# An antibody Fv against a Peribacillus IDEAL domain-containing protein

## How the starting design sits

We begin with an antibody Fv lying across a largely helical target, an IDEAL domain-containing protein from Peribacillus.

Target sequence: MSKKNSYTDLMKKTVMDRQKHNMNYMQNLFIDMLLNEVLLSHSLEKINVRIDHALDTKDEALFQQLSSEKAKLTKRLGT

Starting design: VH: EVQLVESGGGLVQPKGSLKLSCAASGFTLSYHTMNWVRQAPGKGLEWVARIMSKSYGGVTYYADSVKDRFTISRDDSQSMLYLQMNNLKTEDTAMYYCVRDLSNYWGQGTSVTVSS VL: DIQMTQSPASLSASVGETVTITCRASGNSISLLAWFQQKQGKSPQLLVYNTDILLDGVPSRFSGSGSGTQYSLKINSLQPEDFGSYYCQHIQLNSSTFGGGTKLEIK

Here is the predicted structure of the unmutated complex.
């Protein structure tokens, strides 16, 4: 194997490998963001159902607890 | 409650322009990646464009079929998503949907007809 | 871009039957695979994401499976409300591709 004739090829491969690694990282980050969004949105929908039930049964303590949990989940959707 | 309401559709001639709007409510738009998806009459779904959330730099991506003709943008302070459509073609005739994140929330759509 | 080949394009079945819809990706990449149902005149609704995770509220008669380039949506014991169109979606950072769709009609 001739290493001198391969120097330009090695530099091109190194740049391409770095670009591929960065794209893979960004794609994994995007996927994690999307999965986390679905999970948190589902939790928020469940809490809203429970809040509606607490209002229907006039359970003030549960309503306040769930309203606090909802505020925390809403804030997490922003991260 | 999350709501996405599209508007701005209509009839336009080929090579014309049209700007679609999507009003978002019930969530903080700046935290979310947004998409436009279209469906030609009697046809399947086609992804059109994506704009990343503010924390991911608002980077935009486009389907090849619309690249350089369409521009996705957002105004997070007014909770609005936009699609500027230029140099329209008859094949752009479709229902256009505003879609959040993993396509887990869809608007009702706005109709665009490109016809001479 | 990844191409998605969805089959069959249309399918007739009776209530109580079990059906399977498939999607094949043209290449293997870091992505998400999702399944959607669309009723006539309505917006699509997410059923399954990340290949096999049902969205809460979706009946357990729906199931997703697959790996690599081959994916399936199975509907056990069809109900009247299951008839409509189904789409897979292959989601990447810089692009997204839907399958061509499957129209599921009552026999």
């Amino acid at each position: 194997m001739s290493k001198k004739n391969s120097y330009t090829d090695l530099m091109k491969k190194t740049v391409m490998d770095r670009q591929k690694h960065n794209m893979n990282y960004m794609q994994n980050l995007f996927i994690d963001m999307l999965l986390n969004e679905v999970l948190l949105s589902h939790s928020l929908e469940k809490i809203n159902v429970r809040i509606d039930h607490a209002l229907d049964t006039k359970d003030e303590a549960l309503f306040q607890q769930l309203s606090s949990e909802k505020a925390k989940l809403t804030k997490r959707l922003g991260t | 409650e999350v709501q996405l309401v599209e508007s701005g559709g209509g009839l336009v001639q080929p090579k014309g322009s049209l700007k679609l709007s999507c009003a978002a409510s019930g969530f903080t738009l700046s935290y979310h990646t947004m998409n436009w998806v279209r469906q030609a009459p009697g046809k399947g779904l086609e992804w059109v464009a994506r704009i990343m959330s503010k924390s991911y730099g608002g980077v935009t991506y486009y389907a090849d079929s619309v690249k350089d003709r369409f521009t996705i943008s957002r105004d997070d302070s007014q909770s609005m998503l936009y699609l500027q459509m230029n140099n329209l073609k008859t094949e752009d005739t479709a229902m256009y949907y505003c879609v959040r994140d993993l396509s887990n929330y869809w608007g009702q759509g706005t109709s665009v007809t490109v016809s001479s | 871009d990844i191409q998605m080949t969805q089959s069959p394009a249309s399918l007739s079945a009776s209530v109580g039957e079990t059906v399977t819809i498939t999607c094949r990706a043209s290449g293997n990449s870091i992505s998400l695979l999702a399944w959607f149902q669309q009723k006539q005149g309505k917006s699509p609704q997410l059923l399954v994401y990340n290949t096999d995770i049902l969205l809460d509220g979706v009946p357990s008669r729906f199931s997703g499976s697959g790996s690599g380039t081959q994916y399936s949506l199975k509907i056990n014991s069809l109900q009247p409300e299951d008839f409509g169109s189904y789409y897979c979606q292959h989601i990447q950072l810089n692009s997204s591709t839907f399958g061509g769709g499957t129209k599921l009609e009552i026999k």

Numbering runs sequentially along each chain, rather than by an antibody convention. Nothing here is measured in a laboratory: both the structures and the effect of each mutation are computed predictions.

The target presents a hydrophobic stripe made of F30, I31, M33, L34, L35 and V38. Heavy-chain R50, M52, Y56 and L102 cover it together with light-chain L32, Y49, N50, I91 and L93. Further along, the surface turns polar. Heavy-chain R100 and Y105 hydrogen-bond to target S41 and E45, respectively, and light-chain D56 forms a salt bridge with target K46. Heavy-chain Y31 rests on L77 and G78, near the target's C-terminus.

Each round makes one mutation in the baseline, our best design so far.

## CDR-H3 and CDR-L2 along the hydrophobic stripe

Round 1 is heavy-chain D101Y, and if we make it, binding is probably untouched. The aspartate in CDR-H3 sits close to target E37, acid beside acid. Tyrosine removes that pairing and leans on target L34, while heavy-chain H32 and S55 pick up contacts at the target's C-terminal end. That sounds attractive, so perhaps the ring's bulk offsets the benefit. The baseline stays.

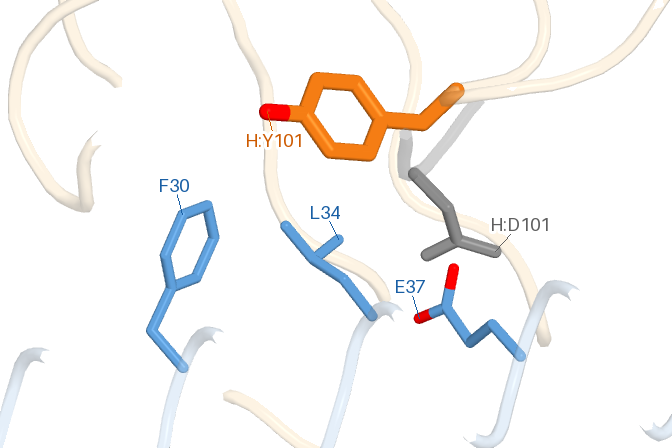
Heavy-chain D101Y near target F30, L34 and E37, with the old side chain gray, the new one orange and the target's residues blue. Here and below, any dashes link polar atoms that lie close in one sampled model; the text goes by what most predictions agree on, which may be fewer bonds.

In round 2, as a result of heavy-chain D101V, predicted affinity is gained. Valine also removes the charge and meets target L34, but with a compact side chain. Heavy-chain T33 now hydrogen-bonds to target E37, and light-chain Y49 and L55 reach target H42. A small hydrophobe plausibly fills the space while leaving E37 free for a better partner. We carry V101 forward.

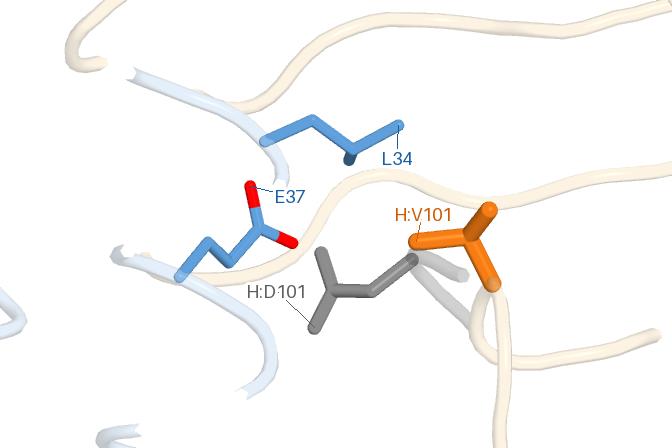
Heavy-chain D101V near target L34 and E37, with the old binder laid onto the new pose.

Under light-chain N50D, in round 3, predicted binding is worse. Both side chains lie against target L35, and light-chain L93 even gains a backbone hydrogen bond to target Q27. The likely cost is the charge, since a carboxylate against leucine gives up water and finds no partner. We keep the asparagine.

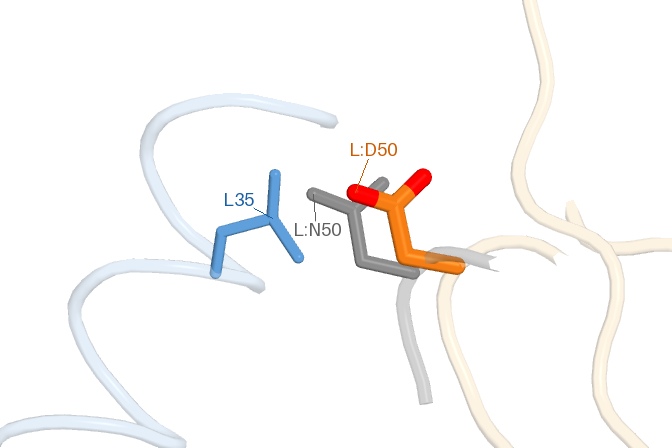
Light-chain N50D beside target L35.

## Heavy-chain contacts from F30 to E45

When we model heavy-chain Y56D in round 4, the complex is destabilized. In the baseline, this CDR-H2 tyrosine covers target M33 and hydrogen-bonds to its backbone. Aspartate still touches M33, but loses the bond and brings a negative charge close to target E37. Either could account for the drop, and we leave the mutation behind.

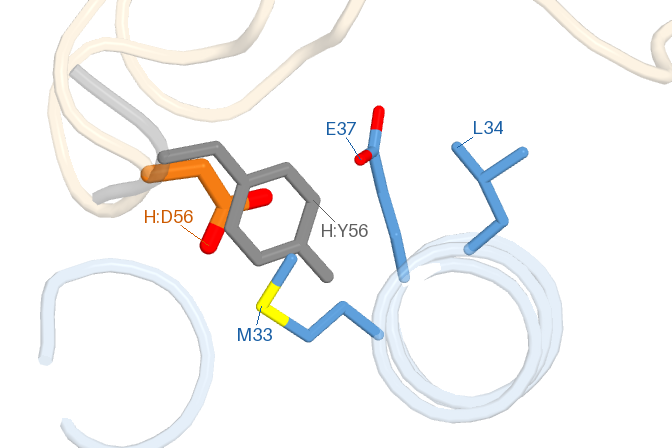
Heavy-chain Y56D with target M33, L34 and E37.

Round 5 evaluates heavy-chain R50Y, and the result is predicted to bind about as tightly as the baseline. Arginine lies against target F30, whereas tyrosine makes no lasting contact. That contact seems dispensable, perhaps because other residues also cover F30. The baseline is unchanged.

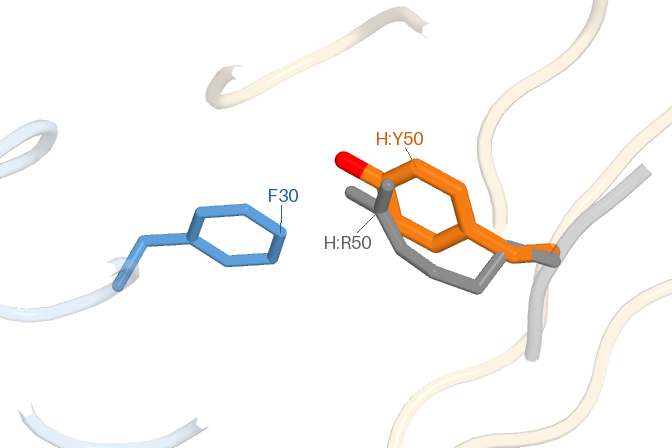
Heavy-chain R50Y near target F30.

If we make heavy-chain Y56F, as in round 6, binding is probably compromised. Phenylalanine spreads over target M26, L29, F30 and M33, but has no hydroxyl for the M33 backbone. Heavy-chain T33 also loses its bonds to target E37, and heavy-chain R100 its salt bridge to target E45. Both substitutions at position 56 give up the M33 bond, which suggests that it helps set the pose. Tyrosine stays.

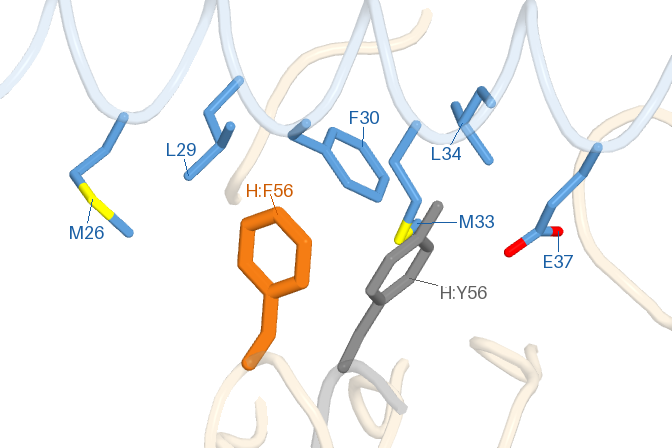
Heavy-chain Y56F among target M26, L29, F30, M33, L34 and E37.

With heavy-chain R100Y in round 7, predicted affinity is lost. The arginine's salt bridge to target E45 disappears, and tyrosine finds nothing to hold. Heavy-chain Y105 no longer rests against E45, and heavy-chain T33 lets go of target E37. A positive charge appears to suit this acidic stretch, so we retain R100.

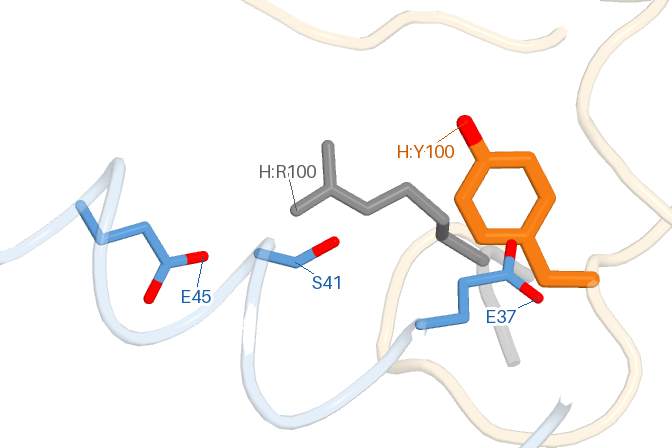
Heavy-chain R100Y with target E37, S41 and E45.

## The rim of the interface and E37

Under light-chain L93Y, in round 8, predicted binding is essentially unaffected. Leucine in CDR-L3 touches target M26, Q27 and F30. Tyrosine keeps those, extends to M23 and adds a backbone hydrogen bond to Q27, while light-chain contacts with target N28 and H42 are reshuffled. This edge seems to have room for a ring without rewarding it, and leucine stays.

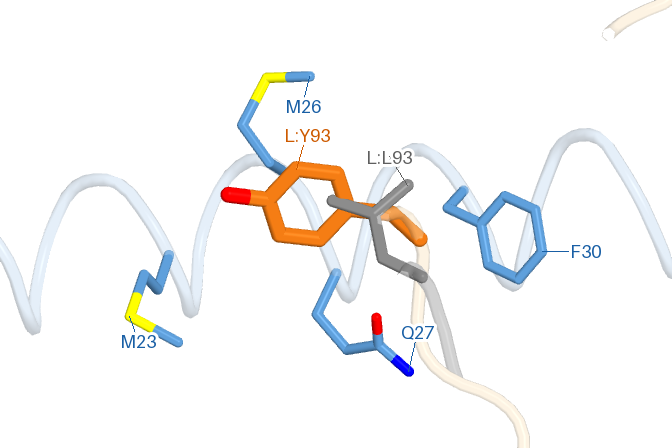
Light-chain L93Y with target M23, M26, Q27 and F30.

Modeling heavy-chain S55E in round 9 destabilizes the complex. Serine only grazes target L77, G78 and T79, while glutamate settles against T79. Across the interface, light-chain Y49 slips from target H42, and light-chain D56 lies less closely against target K46. An acid may be unwelcome by the target's C-terminus, though the contacts do not establish that. We keep serine.

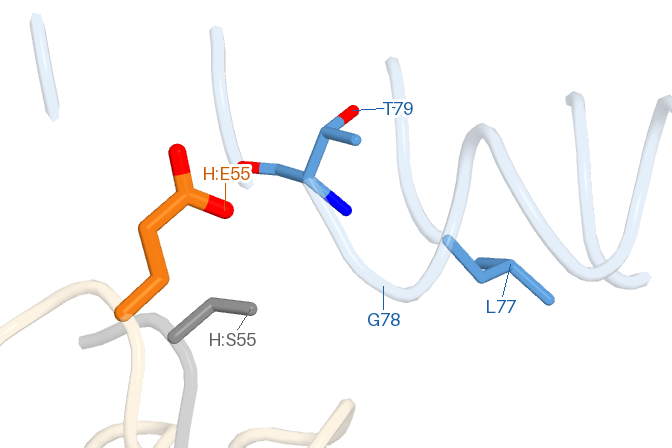
Heavy-chain S55E near target L77, G78 and T79.

Round 10 tests heavy-chain T33D, which gives a looser predicted binder than the baseline. This CDR-H1 threonine touches target L34 and hydrogen-bonds to target E37 through both side chain and backbone. Aspartate merely brushes F30, M33 and L34, and the salt bridge from heavy-chain R100 to target E45 goes too. We can infer that E37 wants a hydrogen-bond donor here, which a carboxylate is not. Threonine remains.

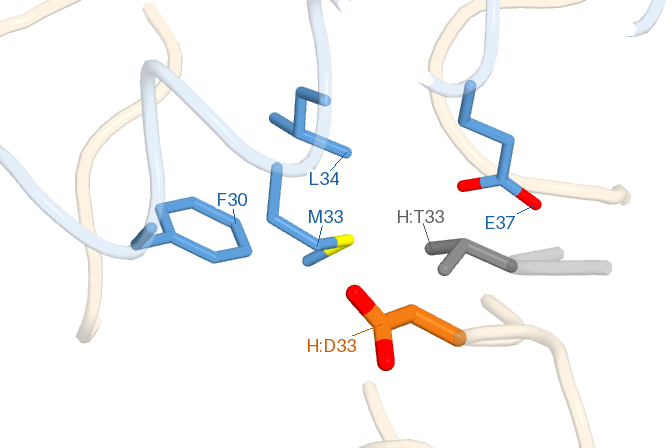
Heavy-chain T33D with target F30, M33, L34 and E37.

If we make light-chain L55P, in round 11, binding is probably improved. Leucine in CDR-L2 touches target H42, and proline has no persistent contact at all. Light-chain Y49 and D56 also lose packing against target H42 and K46, respectively. The contacts therefore do not explain the gain. Proline restricts the backbone and might steady the loop, but that is conjecture. P55 joins V101 in the baseline.

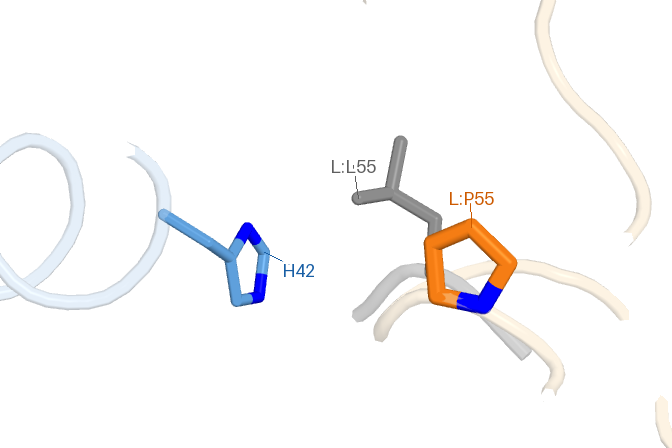
Light-chain L55P near target H42.

## Around F30, L34 and E45

With light-chain I91L in round 12, predicted affinity is neither gained nor lost. Isoleucine sits against target F30, while its isomer only skims F30, I31 and L34. As with heavy-chain R50, loosening one contact with F30 seems tolerable. We stay with isoleucine.

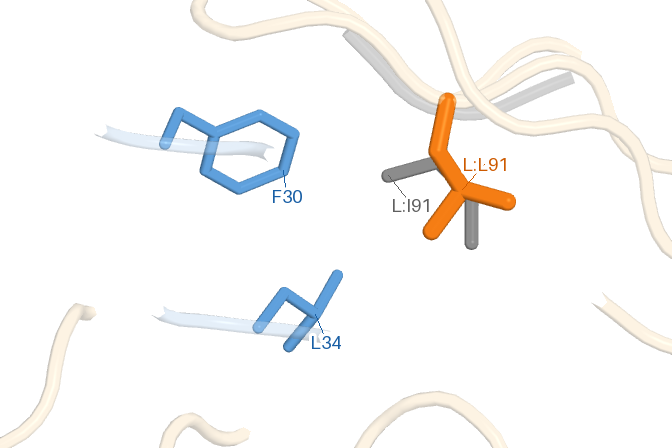
Light-chain I91L near target F30 and L34.

Under heavy-chain Y105G, in round 13, predicted binding is worse. Tyrosine both lies against target E45 and hydrogen-bonds to it, and glycine can do neither. Heavy-chain L102 also comes away from target L34, so the ring may support the shape of CDR-H3 as well. Y105 is retained.

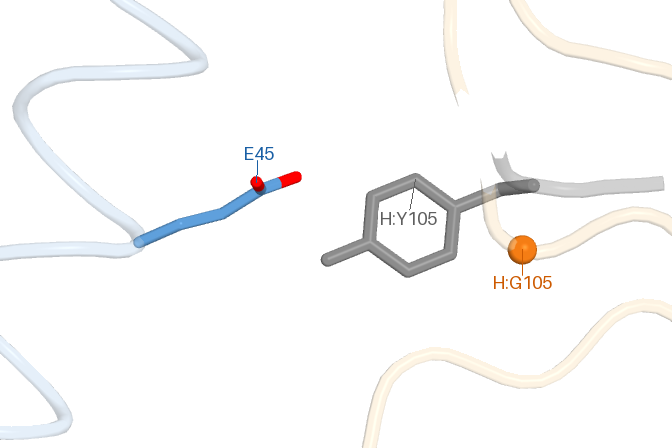
Heavy-chain Y105G near target E45.

When we model heavy-chain V101F in round 14, the complex is strongly destabilized. Phenylalanine keeps valine's contact with target L34 and reaches V38, and CDR-H2 makes some new contacts. But heavy-chain L102 leaves L34, and both heavy-chain R50 and light-chain I91 leave target F30. The ring probably pushes its neighbors out of place. Recall that tyrosine here only matched aspartate: neither aromatic offers what valine does, and V101 stays.

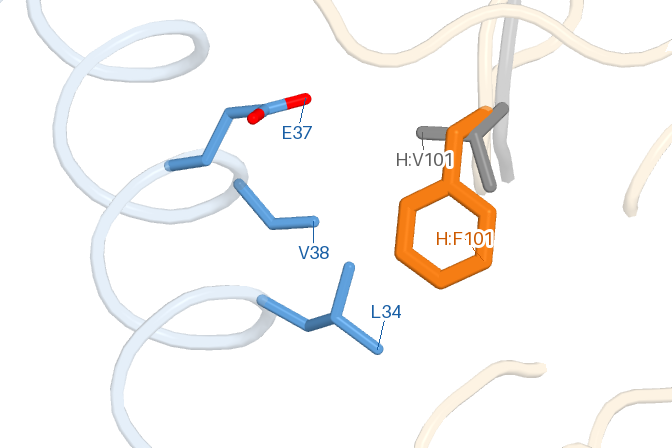
Heavy-chain V101F with target L34, E37 and V38, with the old binder laid onto the new pose.

Round 15 evaluates heavy-chain R50F, and predicted binding is about as tight as the baseline's. Like tyrosine earlier, phenylalanine gives up the arginine's contact with target F30. Heavy-chain L102 loses target L34, while light-chain I30 gains target I31 and light-chain Y49 gains target L39 and H42. Position 50 appears tolerant of rings, and we leave it as arginine.

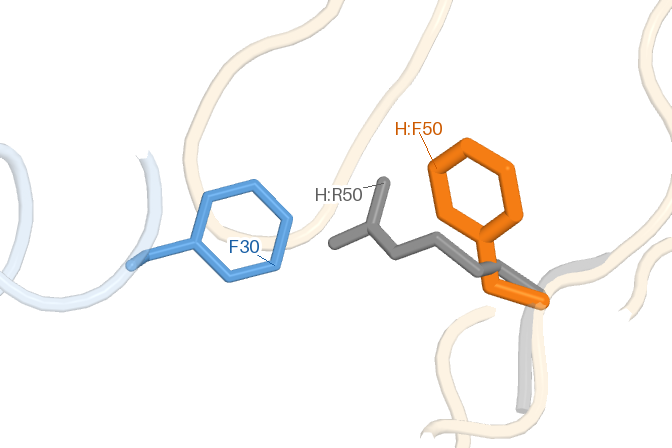
Heavy-chain R50F near target F30.

## The target's C-terminal end and CDR-L3

If we make heavy-chain Y31W, in round 16, binding is probably much the same. Tyrosine rests on target L77 and G78, while tryptophan covers L44, T74 and L77. Heavy-chain S55 also gains a hydrogen bond to the backbone of target T79. Either aromatic seems to serve on this patch, so the baseline stands.

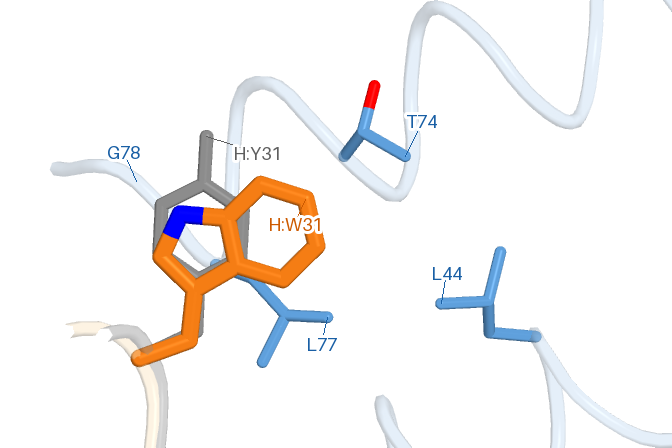
Heavy-chain Y31W with target L44, T74, L77 and G78.

As a result of heavy-chain S53K in round 17, predicted affinity rises. Serine in CDR-H2 hardly reaches target E37. Lysine lies along E37 and hydrogen-bonds to the backbone of target L77. Heavy-chain S55 moves its bond from the backbone of target G78 to that of T79, and heavy-chain Y56 regains its bond to target M33. The long, positive side chain plausibly suits the acidic surroundings and links the two parts of the site. We carry K53 forward.

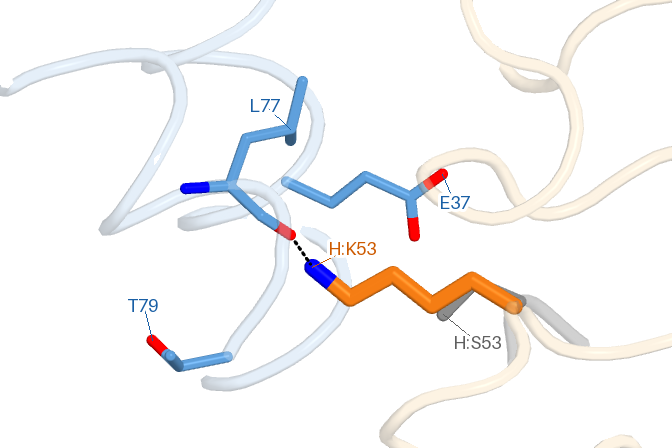
Heavy-chain S53K with target E37, L77 and T79.

Under light-chain N94I, in round 18, predicted binding is unaffected. Asparagine only brushes target Q27, and isoleucine does not engage the target, so the added hydrophobic surface apparently has nothing to meet. We keep asparagine.

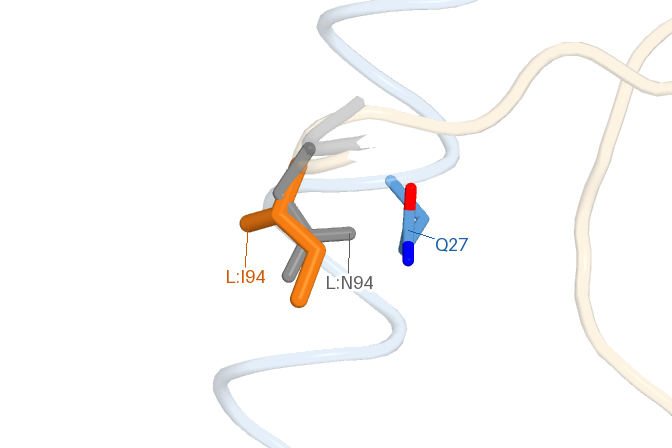
Light-chain N94I near target Q27.

## The complex as a whole

The best design carries heavy-chain S53K and D101V with light-chain L55P. It is predicted to bind far better than the starting design, although confidence in the modeled interface is only moderate.

Final design: VH: EVQLVESGGGLVQPKGSLKLSCAASGFTLSYHTMNWVRQAPGKGLEWVARIMKKSYGGVTYYADSVKDRFTISRDDSQSMLYLQMNNLKTEDTAMYYCVRVLSNYWGQGTSVTVSS VL: DIQMTQSPASLSASVGETVTITCRASGNSISLLAWFQQKQGKSPQLLVYNTDILPDGVPSRFSGSGSGTQYSLKINSLQPEDFGSYYCQHIQLNSSTFGGGTKLEIK

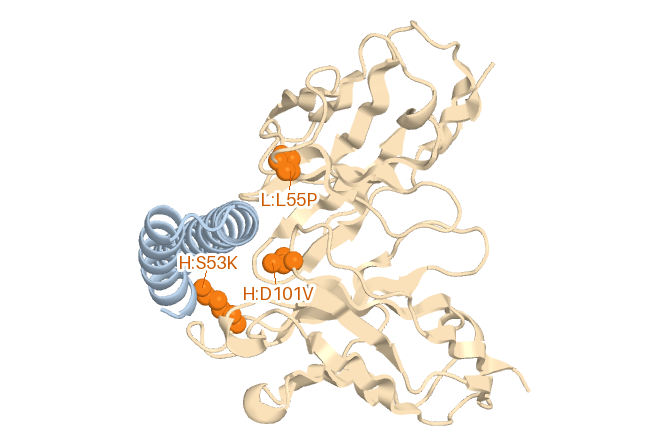
The whole final complex, with the target pale blue, the binder pale orange and the side chains that differ from the start shown as orange spheres.

## What this target wants

The predictions favor a closely fitted, largely hydrophobic cover for the stripe from F30 to V38. That means compact valine at heavy-chain 101 against target L34, with heavy-chain L102 and light-chain L32 and Y49 alongside. They favor neutral asparagine over aspartate at light-chain 50, against target L35, and tyrosine, hydroxyl included, at heavy-chain 56, against target M33.

At the target's glutamates, the predictions favor hydrogen-bond donors and positive charge. Heavy-chain T33 and K53 serve E37, with the lysine also reaching the L77 backbone, and heavy-chain R100 and Y105 serve E45. Proline is preferred to leucine at light-chain 55, for reasons the contacts leave open. Heavy-chain 31 and 50 and light-chain 91, 93 and 94 accept the substitutions tried with no predicted gain.

What the predictions advise against is acid at heavy-chain 33, 55, 56 or 101, an aromatic ring at heavy-chain 101, and removal of the side chains that hold E45. They also caution against pursuing extra contact for its own sake: phenylalanine at heavy-chain 56 or 101 touches more of this target, yet is expected to bind it less well.